Side-chain substitutions in a nanobody against an SCP2 domain protein

The target was an SCP2 domain-containing protein from Desulfuromonadia, possibly one domain of it: MVEKIFATLEQHYQPGCVNEPVTFYFSIGAVKRTVFLQKDACRVELGRTVAEADCVCKMEENFFLKIWNDGYRPGLKDFLSGAIKSNDPQRLKLFLAAFGKGE

The starting binder was a nanobody (VHH): QVQLVESGGGLVQSGDSLRLSCTASGRTDLIDVMGWYRQAPGKRRELVADITRDGTLFYADSVKGRFTISRDNTKDTVYLQMNSLKPEDTAVYYCNAELKDTVDDYWGKGTQVTVSS

Structure prediction before any mutation:
């Protein structure tokens, strides 16, 4: 399921969501993807293909699916409990908005 | 924190085999995923194979059936058996370790694999 979401991610990108390139690394259970967002394009690569992504997000597959499919948005409790780990939660919001999953 | 030391690279001919090893030291109790990436000249680093602590495997399509990853948690070591090597497999191979509880991950210095035709 998560693999399929990232396999089709490029087709669902909403151009214009970023002014400058932004790089994400997602570690979601067994699924590892690096996502490059540019003003007019999105690219997805397998694994962690950059030394320092702007935003790193780590979580289990079921937690990501709650966010992606069910509209759940992580709060402080989720970061404190370790259900999601990230160096930049605000960029996760940007990512979700870029694929029509904004609030 | 975590240090990774690779070994086993070298110069071989097409069709040969090599076995890479990577041993972790330091806070190895925090490591969830260990794996191998490779980077050819002028190309971006790509994931080759990884394995979780509980044994879940991943292989890139380009190496399926030829490469086998395995892990010995008692030695904190991951192995990559590379069979039927092709010139396209020529790259620096990097060991990677991902921690479950933080955003940190760690890389080895790399070991060169060169496959001549």
């Amino acid at each position: 399921m998560v693999e399929k979401i990232f396999a089709t991610l490029e087709q669902h990108y909403q151009p214009g969501c970023v002014n400058e390139p932004v790089t994400f690394y997602f570690s979601i259970g067994a699924v590892k993807r690096t996502v490059f967002l540019q003003k007019d394009a999105c690219r997805v690569e397998l694994g962690r293909t950059v030394a320092e992504a702007d935003c790193v997000c780590k979580m289990e597959e079921n937690f990501f699916l709650k966010i992606w499919n069910d509209g759940y948005r992580p709060g402080l409790k989720d970061f404190l409990s370790g259900a999601i780990k990230s160096n930049d939660p605000q960029r996760l919001k940007l990512f979700l908005a870029a694929f029509g999953k904004g609030e | 924190q975590v240090q990774l030391v690779e070994s086993g690279g070298g110069l071989v001919q097409s069709g040969d085999s090599l076995r890479l090893s990577c041993t972790a030291s330091g806070r190895t109790d925090l490591i969830d995923v260990m794996g191998w990436y490779r980077q050819a000249p002028g190309k971006r680093r790509e994931l080759v194979a990884d394995i979780t602590r509980d044994g879940t495997l991943f292989y890139a399509d380009s190496v399926k059936g030829r490469f086998t990853i395995s892990r010995d948690n008692t030695k904190d070591t991951v192995y990559l058996q590379m069979n039927s090597l092709k010139p396209e497999d020529t790259a620096v191979y990097y060991c990677n370790a991902e921690l479950k509880d933080t955003v940190d991950d760690y890389w080895g210095k790399g070991t060169q694999v060169t496959v001549s035709s």

The target site combined strand residues, including Tyr25, Lys32, Leu46, Val56 and Lys58, with loops spanning Gly47 to Ala51 and Lys85 to Asn87. Numbering is sequential along each chain and follows no antibody scheme. Nothing was measured: all structures and binding effects were computed. Each design was built on and compared with the reference, the best sequence so far, initially the starting nanobody.

L99M altered a CDR3 leucine whose backbone hydrogen-bonded to target Lys58. In silico, the substitution left affinity about the same, and it was not kept. Methionine made the same bond, which needs no particular side chain.

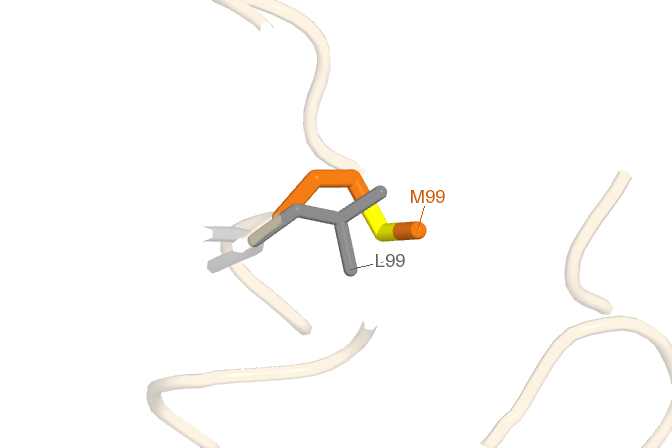
L99M, with no target residue close enough to draw; close-ups show old side chains in gray, new ones in orange and target residues in blue. Each close-up shows one of several predicted models, with close polar atoms joined by dashes; the description keeps to bonds found in a majority of the models.

K100W+D104W replaced CDR3 residues whose backbones bonded to target Lys85 and Lys58, respectively. Carrying both, the binder was predicted to be greatly impaired. It could not be placed reliably on the target, so no contacts explained the loss, though two bulky rings may have disturbed the loop.

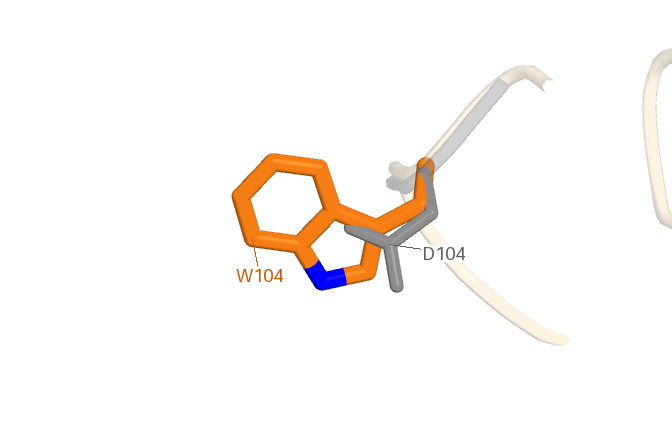
D104W, with no target residue close enough to draw.

F58I+V103I changed CDR2 Phe58, which grazed target Leu46, and CDR3 Val103, which rested on target Val56, Lys85 and Ser86. With this pair, modelled binding held steady and the reference stood. Ile58 packed against target Leu46 and Ile103 additionally reached target Asn87, but binder Glu98 and Asp104 lost hydrogen bonds, perhaps cancelling any gain.

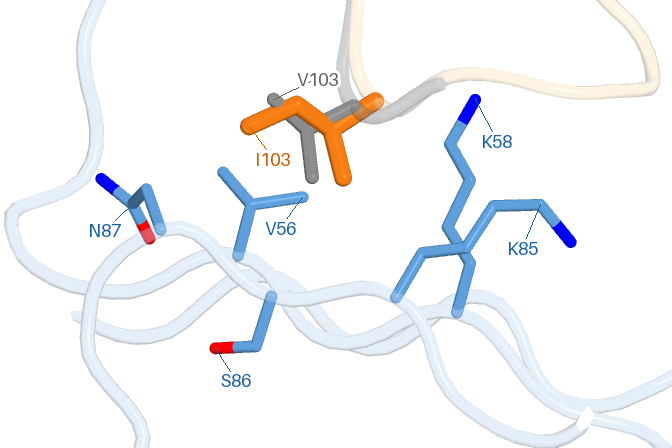
V103I beside target Val56, Lys58, Lys85, Ser86 and Asn87.

K100R exchanged the lysine whose backbone bonded to target Lys85. The calculation indicated no real change in affinity, and lysine was retained. Arginine preserved both the charge and that bond, although binder Asp104 lost its backbone bond to target Lys58.

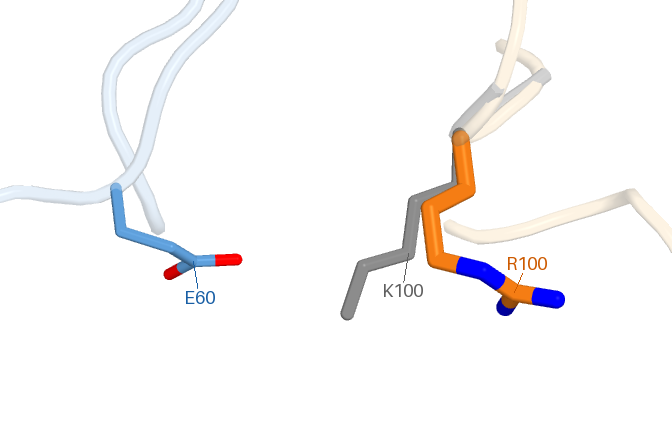
K100R near target Glu60.

D104H+D105E altered Asp104, with its backbone bond to target Lys58, and Asp105, which formed a salt bridge with target Arg48. The resulting binder was predicted to bind less well than the reference. Glu105 kept the bridge, but His104 had no lasting contact, and the binder shifted, drawing its framework away from target Gly47 and Phe36. Either substitution could have been responsible.

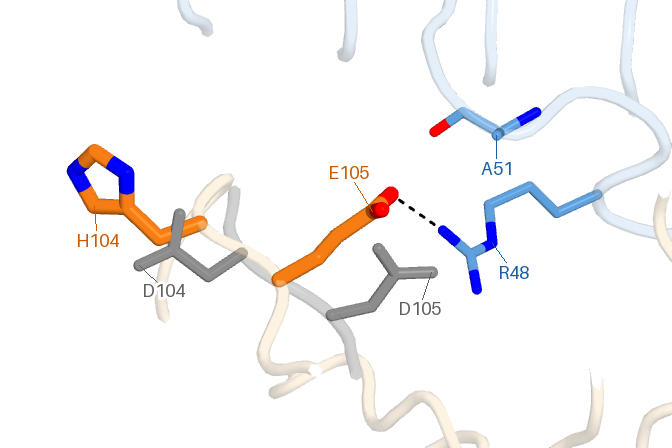
D104H+D105E with target Arg48 and Ala51.

T102Y replaced a CDR3 threonine bonded through its backbone to target Lys58. With tyrosine, predicted binding weakened. That bond survived, but binder Asp104 lost its own, and binder Arg44 left target Phe36. The ring added no packing and may have displaced the loop.

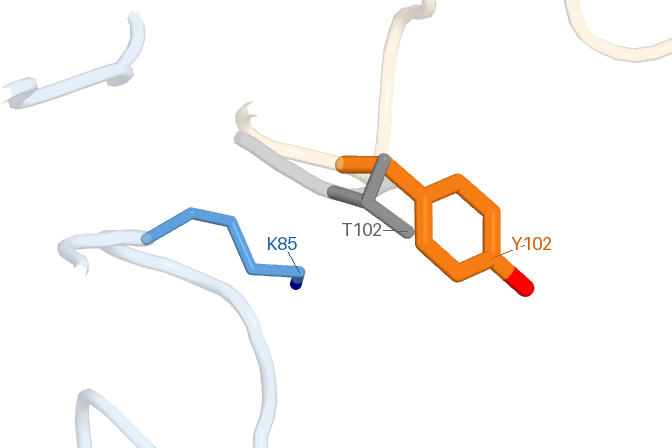
T102Y near target Lys85.

K100E+D105L reversed the charge of Lys100, backbone-bonded to target Lys85, and removed the acid that paired with target Arg48. In silico, the pair raised affinity greatly, and this design became the reference. Glu100 only brushed target Lys58 and Lys85, while Leu105 lay against target Arg48. The binder moved: its Asp32 formed a salt bridge with target Lys32, and its framework Tyr37 packed on target Val50 and bonded to that residue's backbone. Glutamate plausibly suited the nearby lysines, and leucine the hydrocarbon stem of arginine, but their contributions could not be separated.

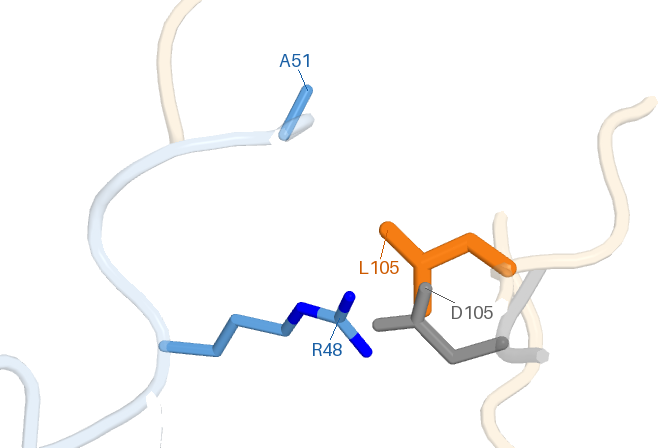
D105L with target Arg48 and Ala51.

D32Q+E98D changed CDR1 Asp32, paired with target Lys32, and CDR3 Glu98, which now bridged target Arg48 and Lys58 and hydrogen-bonded to target Tyr25 and Ser27. So substituted, the binder was impaired in modelled binding. Gln32 traded its salt bridge for a hydrogen bond to target Ser27. Asp98 kept its bridges but lost its hydrogen bonds and packing, suggesting that reach mattered as well as charge.

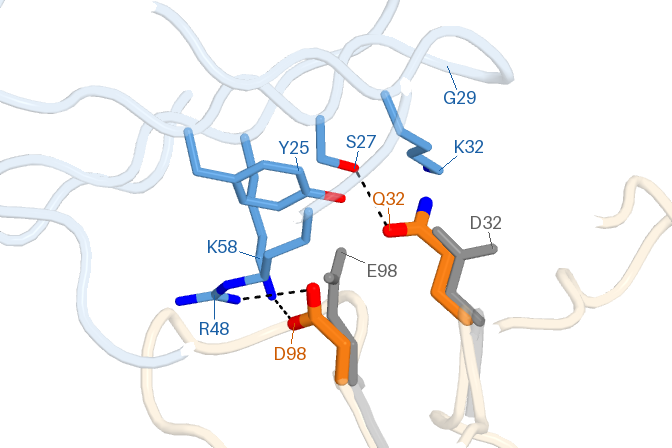
D32Q+E98D among target Tyr25, Ser27, Gly29, Lys32, Arg48 and Lys58.

L105Y enlarged the leucine lying against target Arg48. With this substitution, computed binding weakened. Tyr105 still packed there, and binder Tyr37 gained contacts with that arginine, but Tyr37 lost its bond to the target Val50 backbone and binder Val103 its backbone bond to target Arg48. The ring probably pushed its neighbours into a poorer arrangement.

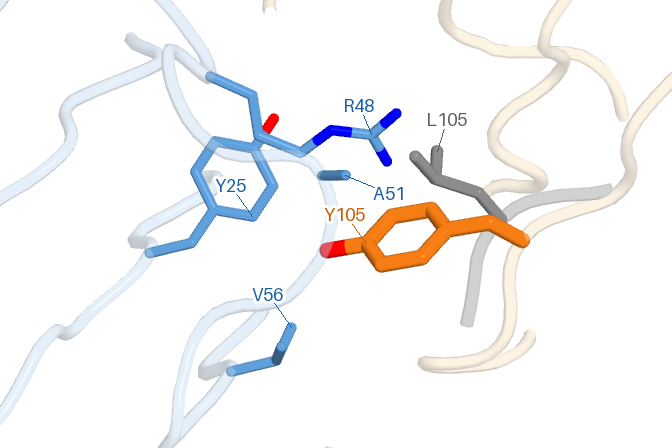
L105Y among target Tyr25, Arg48, Ala51 and Val56.

E100Q+T102Y neutralized Glu100, at the edge of target Lys58 and Lys85, and replaced Thr102, backbone-bonded to target Lys58. In silico, affinity fell sharply. No dependable binding position emerged. T102Y had already been unfavorable alone, and losing a negative charge near the lysines may have compounded it.

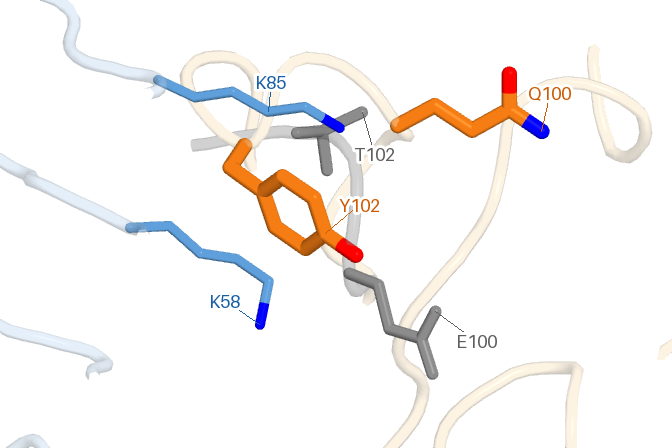
E100Q+T102Y with target Lys58 and Lys85.

T52W+D104Y changed CDR2 Thr52, which scarcely reached target Lys32, and Asp104, now without a stable contact. Carrying these, the binder was predicted to bind better, and it became the reference. Trp52 spread across target Lys32, Leu46 and Gly47, while binder Phe58 gave up target Lys32 and Gly47. Binder Val33 gained packing on target Lys32, and binder Tyr37 on target Arg48. Tyr104 made no steady contact, so the broad indole was the likelier contributor, although it was not tested alone.

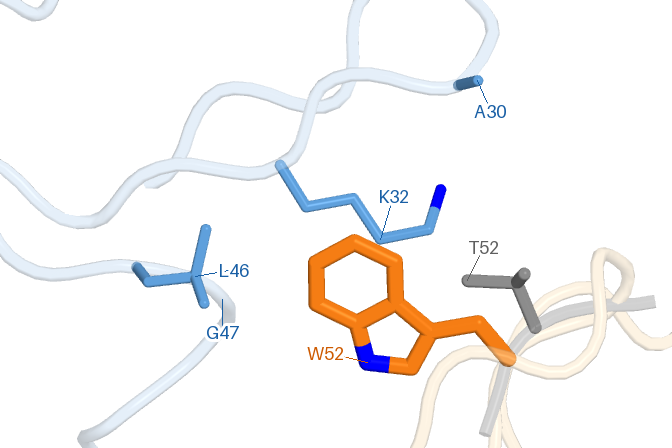
T52W with target Ala30, Lys32, Leu46 and Gly47.

V33Q+F58M replaced CDR1 Val33, packed on target Lys32, and Phe58, now on target Leu46 and Thr49. With both, predicted binding weakened. Gln33 made no steady contact, Met58 retained only target Leu46, and binder Tyr37 lost side-chain contacts with target Arg48. A polar amide may have been a poor partner for the lysine's hydrocarbon stem.

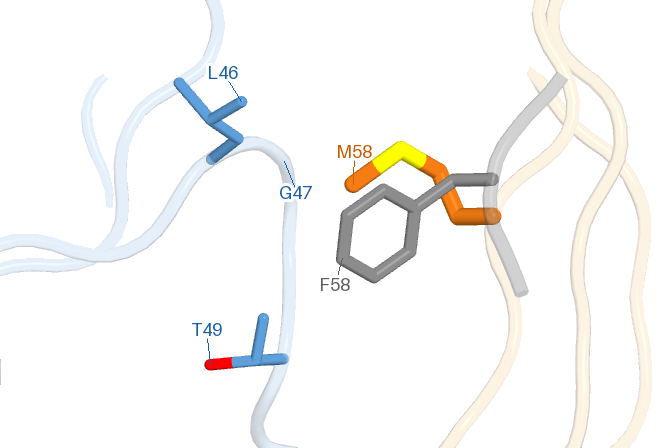
F58M with target Leu46, Gly47 and Thr49.

W52Q+V103E placed polar groups where Trp52 covered target Lys32, Leu46 and Gly47 and Val103 met target Val56, Lys85 and Ser86. The model indicated a large drop in affinity. Gln52 held only target Lys32. Glu103 kept the valine's partners and added target Asn87, but formed no salt bridge. Lost aromatic coverage and an unpaired charge beside target Val56 were both plausible costs.

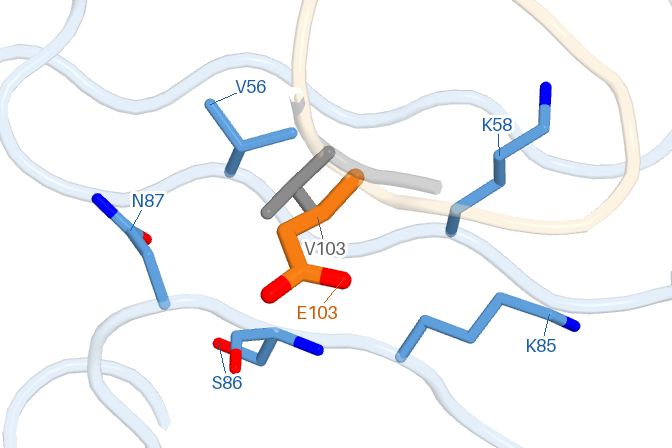
V103E with target Val56, Lys58, Lys85, Ser86 and Asn87.

D32A+D50G removed two acids: Asp32, bridged to target Lys32, and CDR2 Asp50, in marginal contact with target Arg48. Without them, the binder was severely impaired in computed binding. Neither new residue held the target, and binder Tyr37 lost hydrogen bonds to target Arg48 and Val50. Poorer charge complementarity with this basic surface was a likely cause.

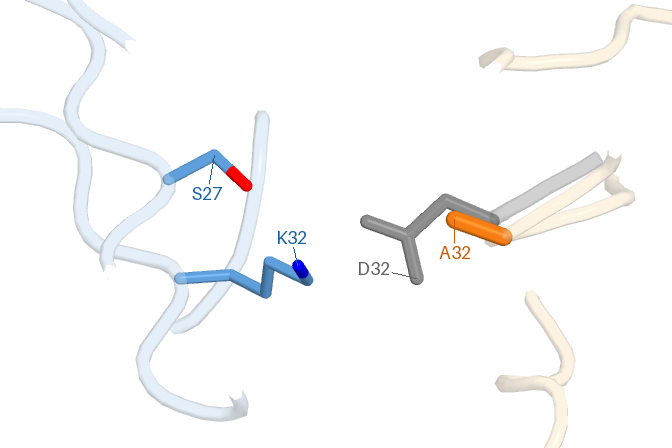
D32A with target Ser27 and Lys32.

F58V shortened the side chain resting on target Leu46 and Thr49. With valine, predicted binding improved, and this design became the reference. Val58 touched only target Leu46, so the contacts did not explain the gain. A compact residue may have fitted better alongside binder Trp52; isoleucine and methionine had been tried only with other substitutions.

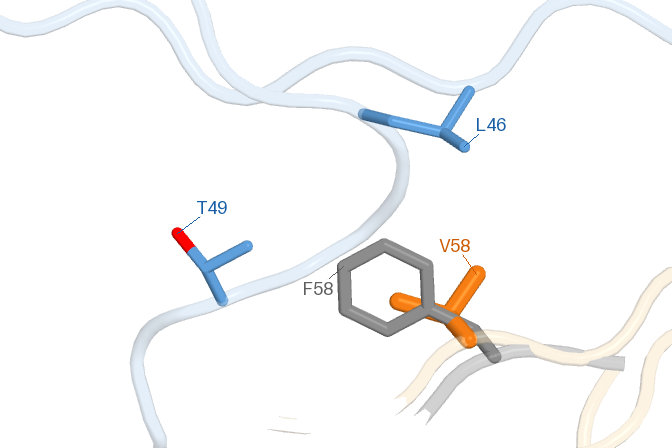
F58V with target Leu46 and Thr49.

D32E+V103Y lengthened Asp32, paired with target Lys32, and enlarged Val103, set against target Val56, Lys85 and Ser86. In silico, the pair lowered affinity greatly. Glu32 kept its charge but lost the bridge, merely grazing target Lys58. Tyr103 extended to target Asn87, while binder Tyr37 lost its hydrogen bonds to target Arg48. Either larger side chain may have unseated the binder.

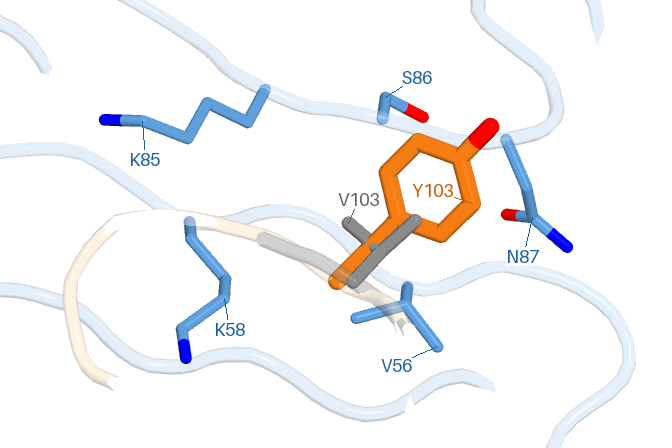
V103Y with target Val56, Lys58, Lys85, Ser86 and Asn87.

D54E+N96D changed CDR2 Asp54, which just reached target Ala30, and CDR3 Asn96, hydrogen-bonded to target Arg48. Carrying this pair, the binder was predicted to bind far more weakly. Glu54 had no stable contact. Asp96 bridged target Lys32 and Arg48, but the binder shifted, and its Asp32 and Val33 lost target Lys32. The new acid apparently competed with existing partners.

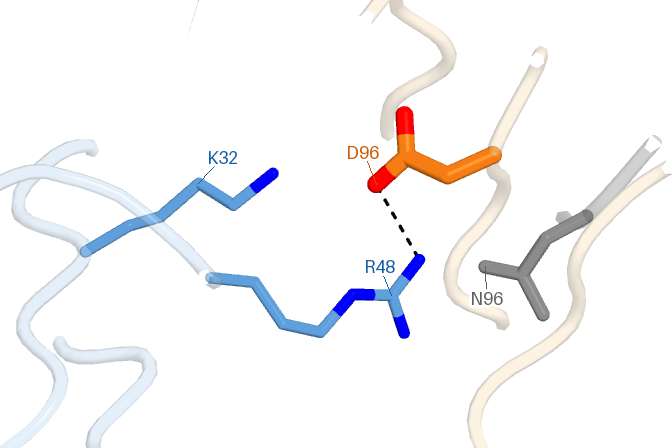
N96D with target Lys32 and Arg48.

E100Y+D101A replaced two CDR3 acids in light contact with target Lys85, Glu100 also brushing target Lys58. With these substitutions, modelled binding weakened. Tyr100 gained a hydrogen bond to target Glu60, and Ala101 remained peripheral. The acids may have attracted the lysines even without close pairing.

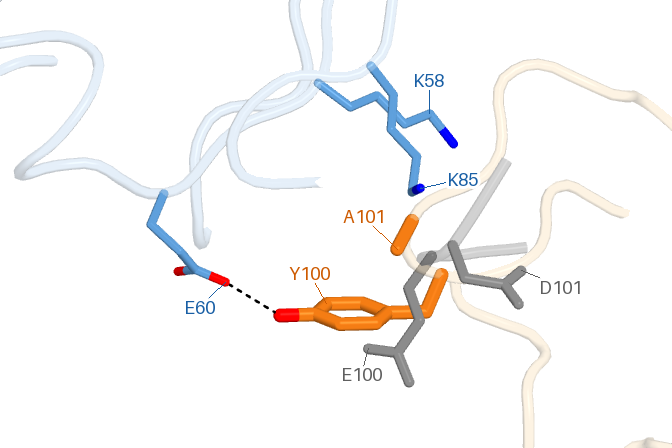
E100Y+D101A with target Lys58, Glu60 and Lys85.

The best design overall carried T52W+F58V+K100E+D104Y+D105L. It had a confidently modelled interface and was predicted to bind far better than the start: QVQLVESGGGLVQSGDSLRLSCTASGRTDLIDVMGWYRQAPGKRRELVADIWRDGTLVYADSVKGRFTISRDNTKDTVYLQMNSLKPEDTAVYYCNAELEDTVYLYWGKGTQVTVSS

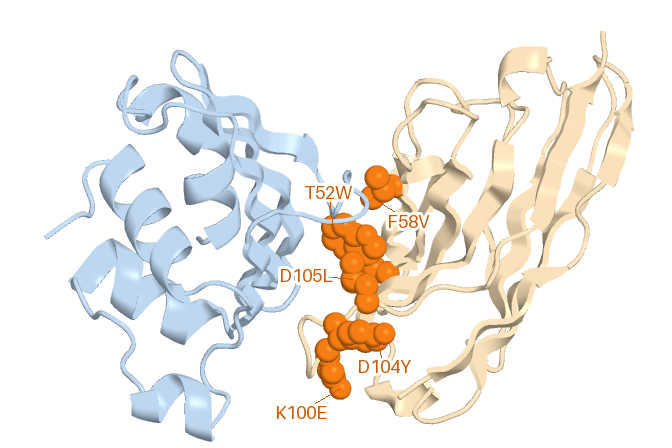
The final complex, with the target pale blue, the binder pale orange and side chains that differ from the start as orange spheres.

The predictions favored a binder that met this basic surface with well-placed acids: Asp32 against target Lys32, Glu98 between target Arg48 and Lys58, and probably acids at 100 and 101. They also favored neutral partners for target Arg48, with binder Asn96 and Tyr37 hydrogen-bonding to it and Leu105 packing against it. Binder Tyr37 further held the backbone of target Arg48 and Val50, while the backbone at binder positions 99 and 102 held target Lys58.

For packing, the predictions favored a broad aromatic at binder position 52, over target Lys32, Leu46 and Gly47, and compact valines at 33, 58 and 103, facing target Lys32, Leu46 and Val56, respectively. They disfavored tyrosine at 102 or 105 and, on the less certain evidence of paired substitutions, replacing Asp32, shortening Glu98, adding an acid at 96, or putting charge or a ring at 103. A new salt bridge did not make up for disturbing the contacts around it.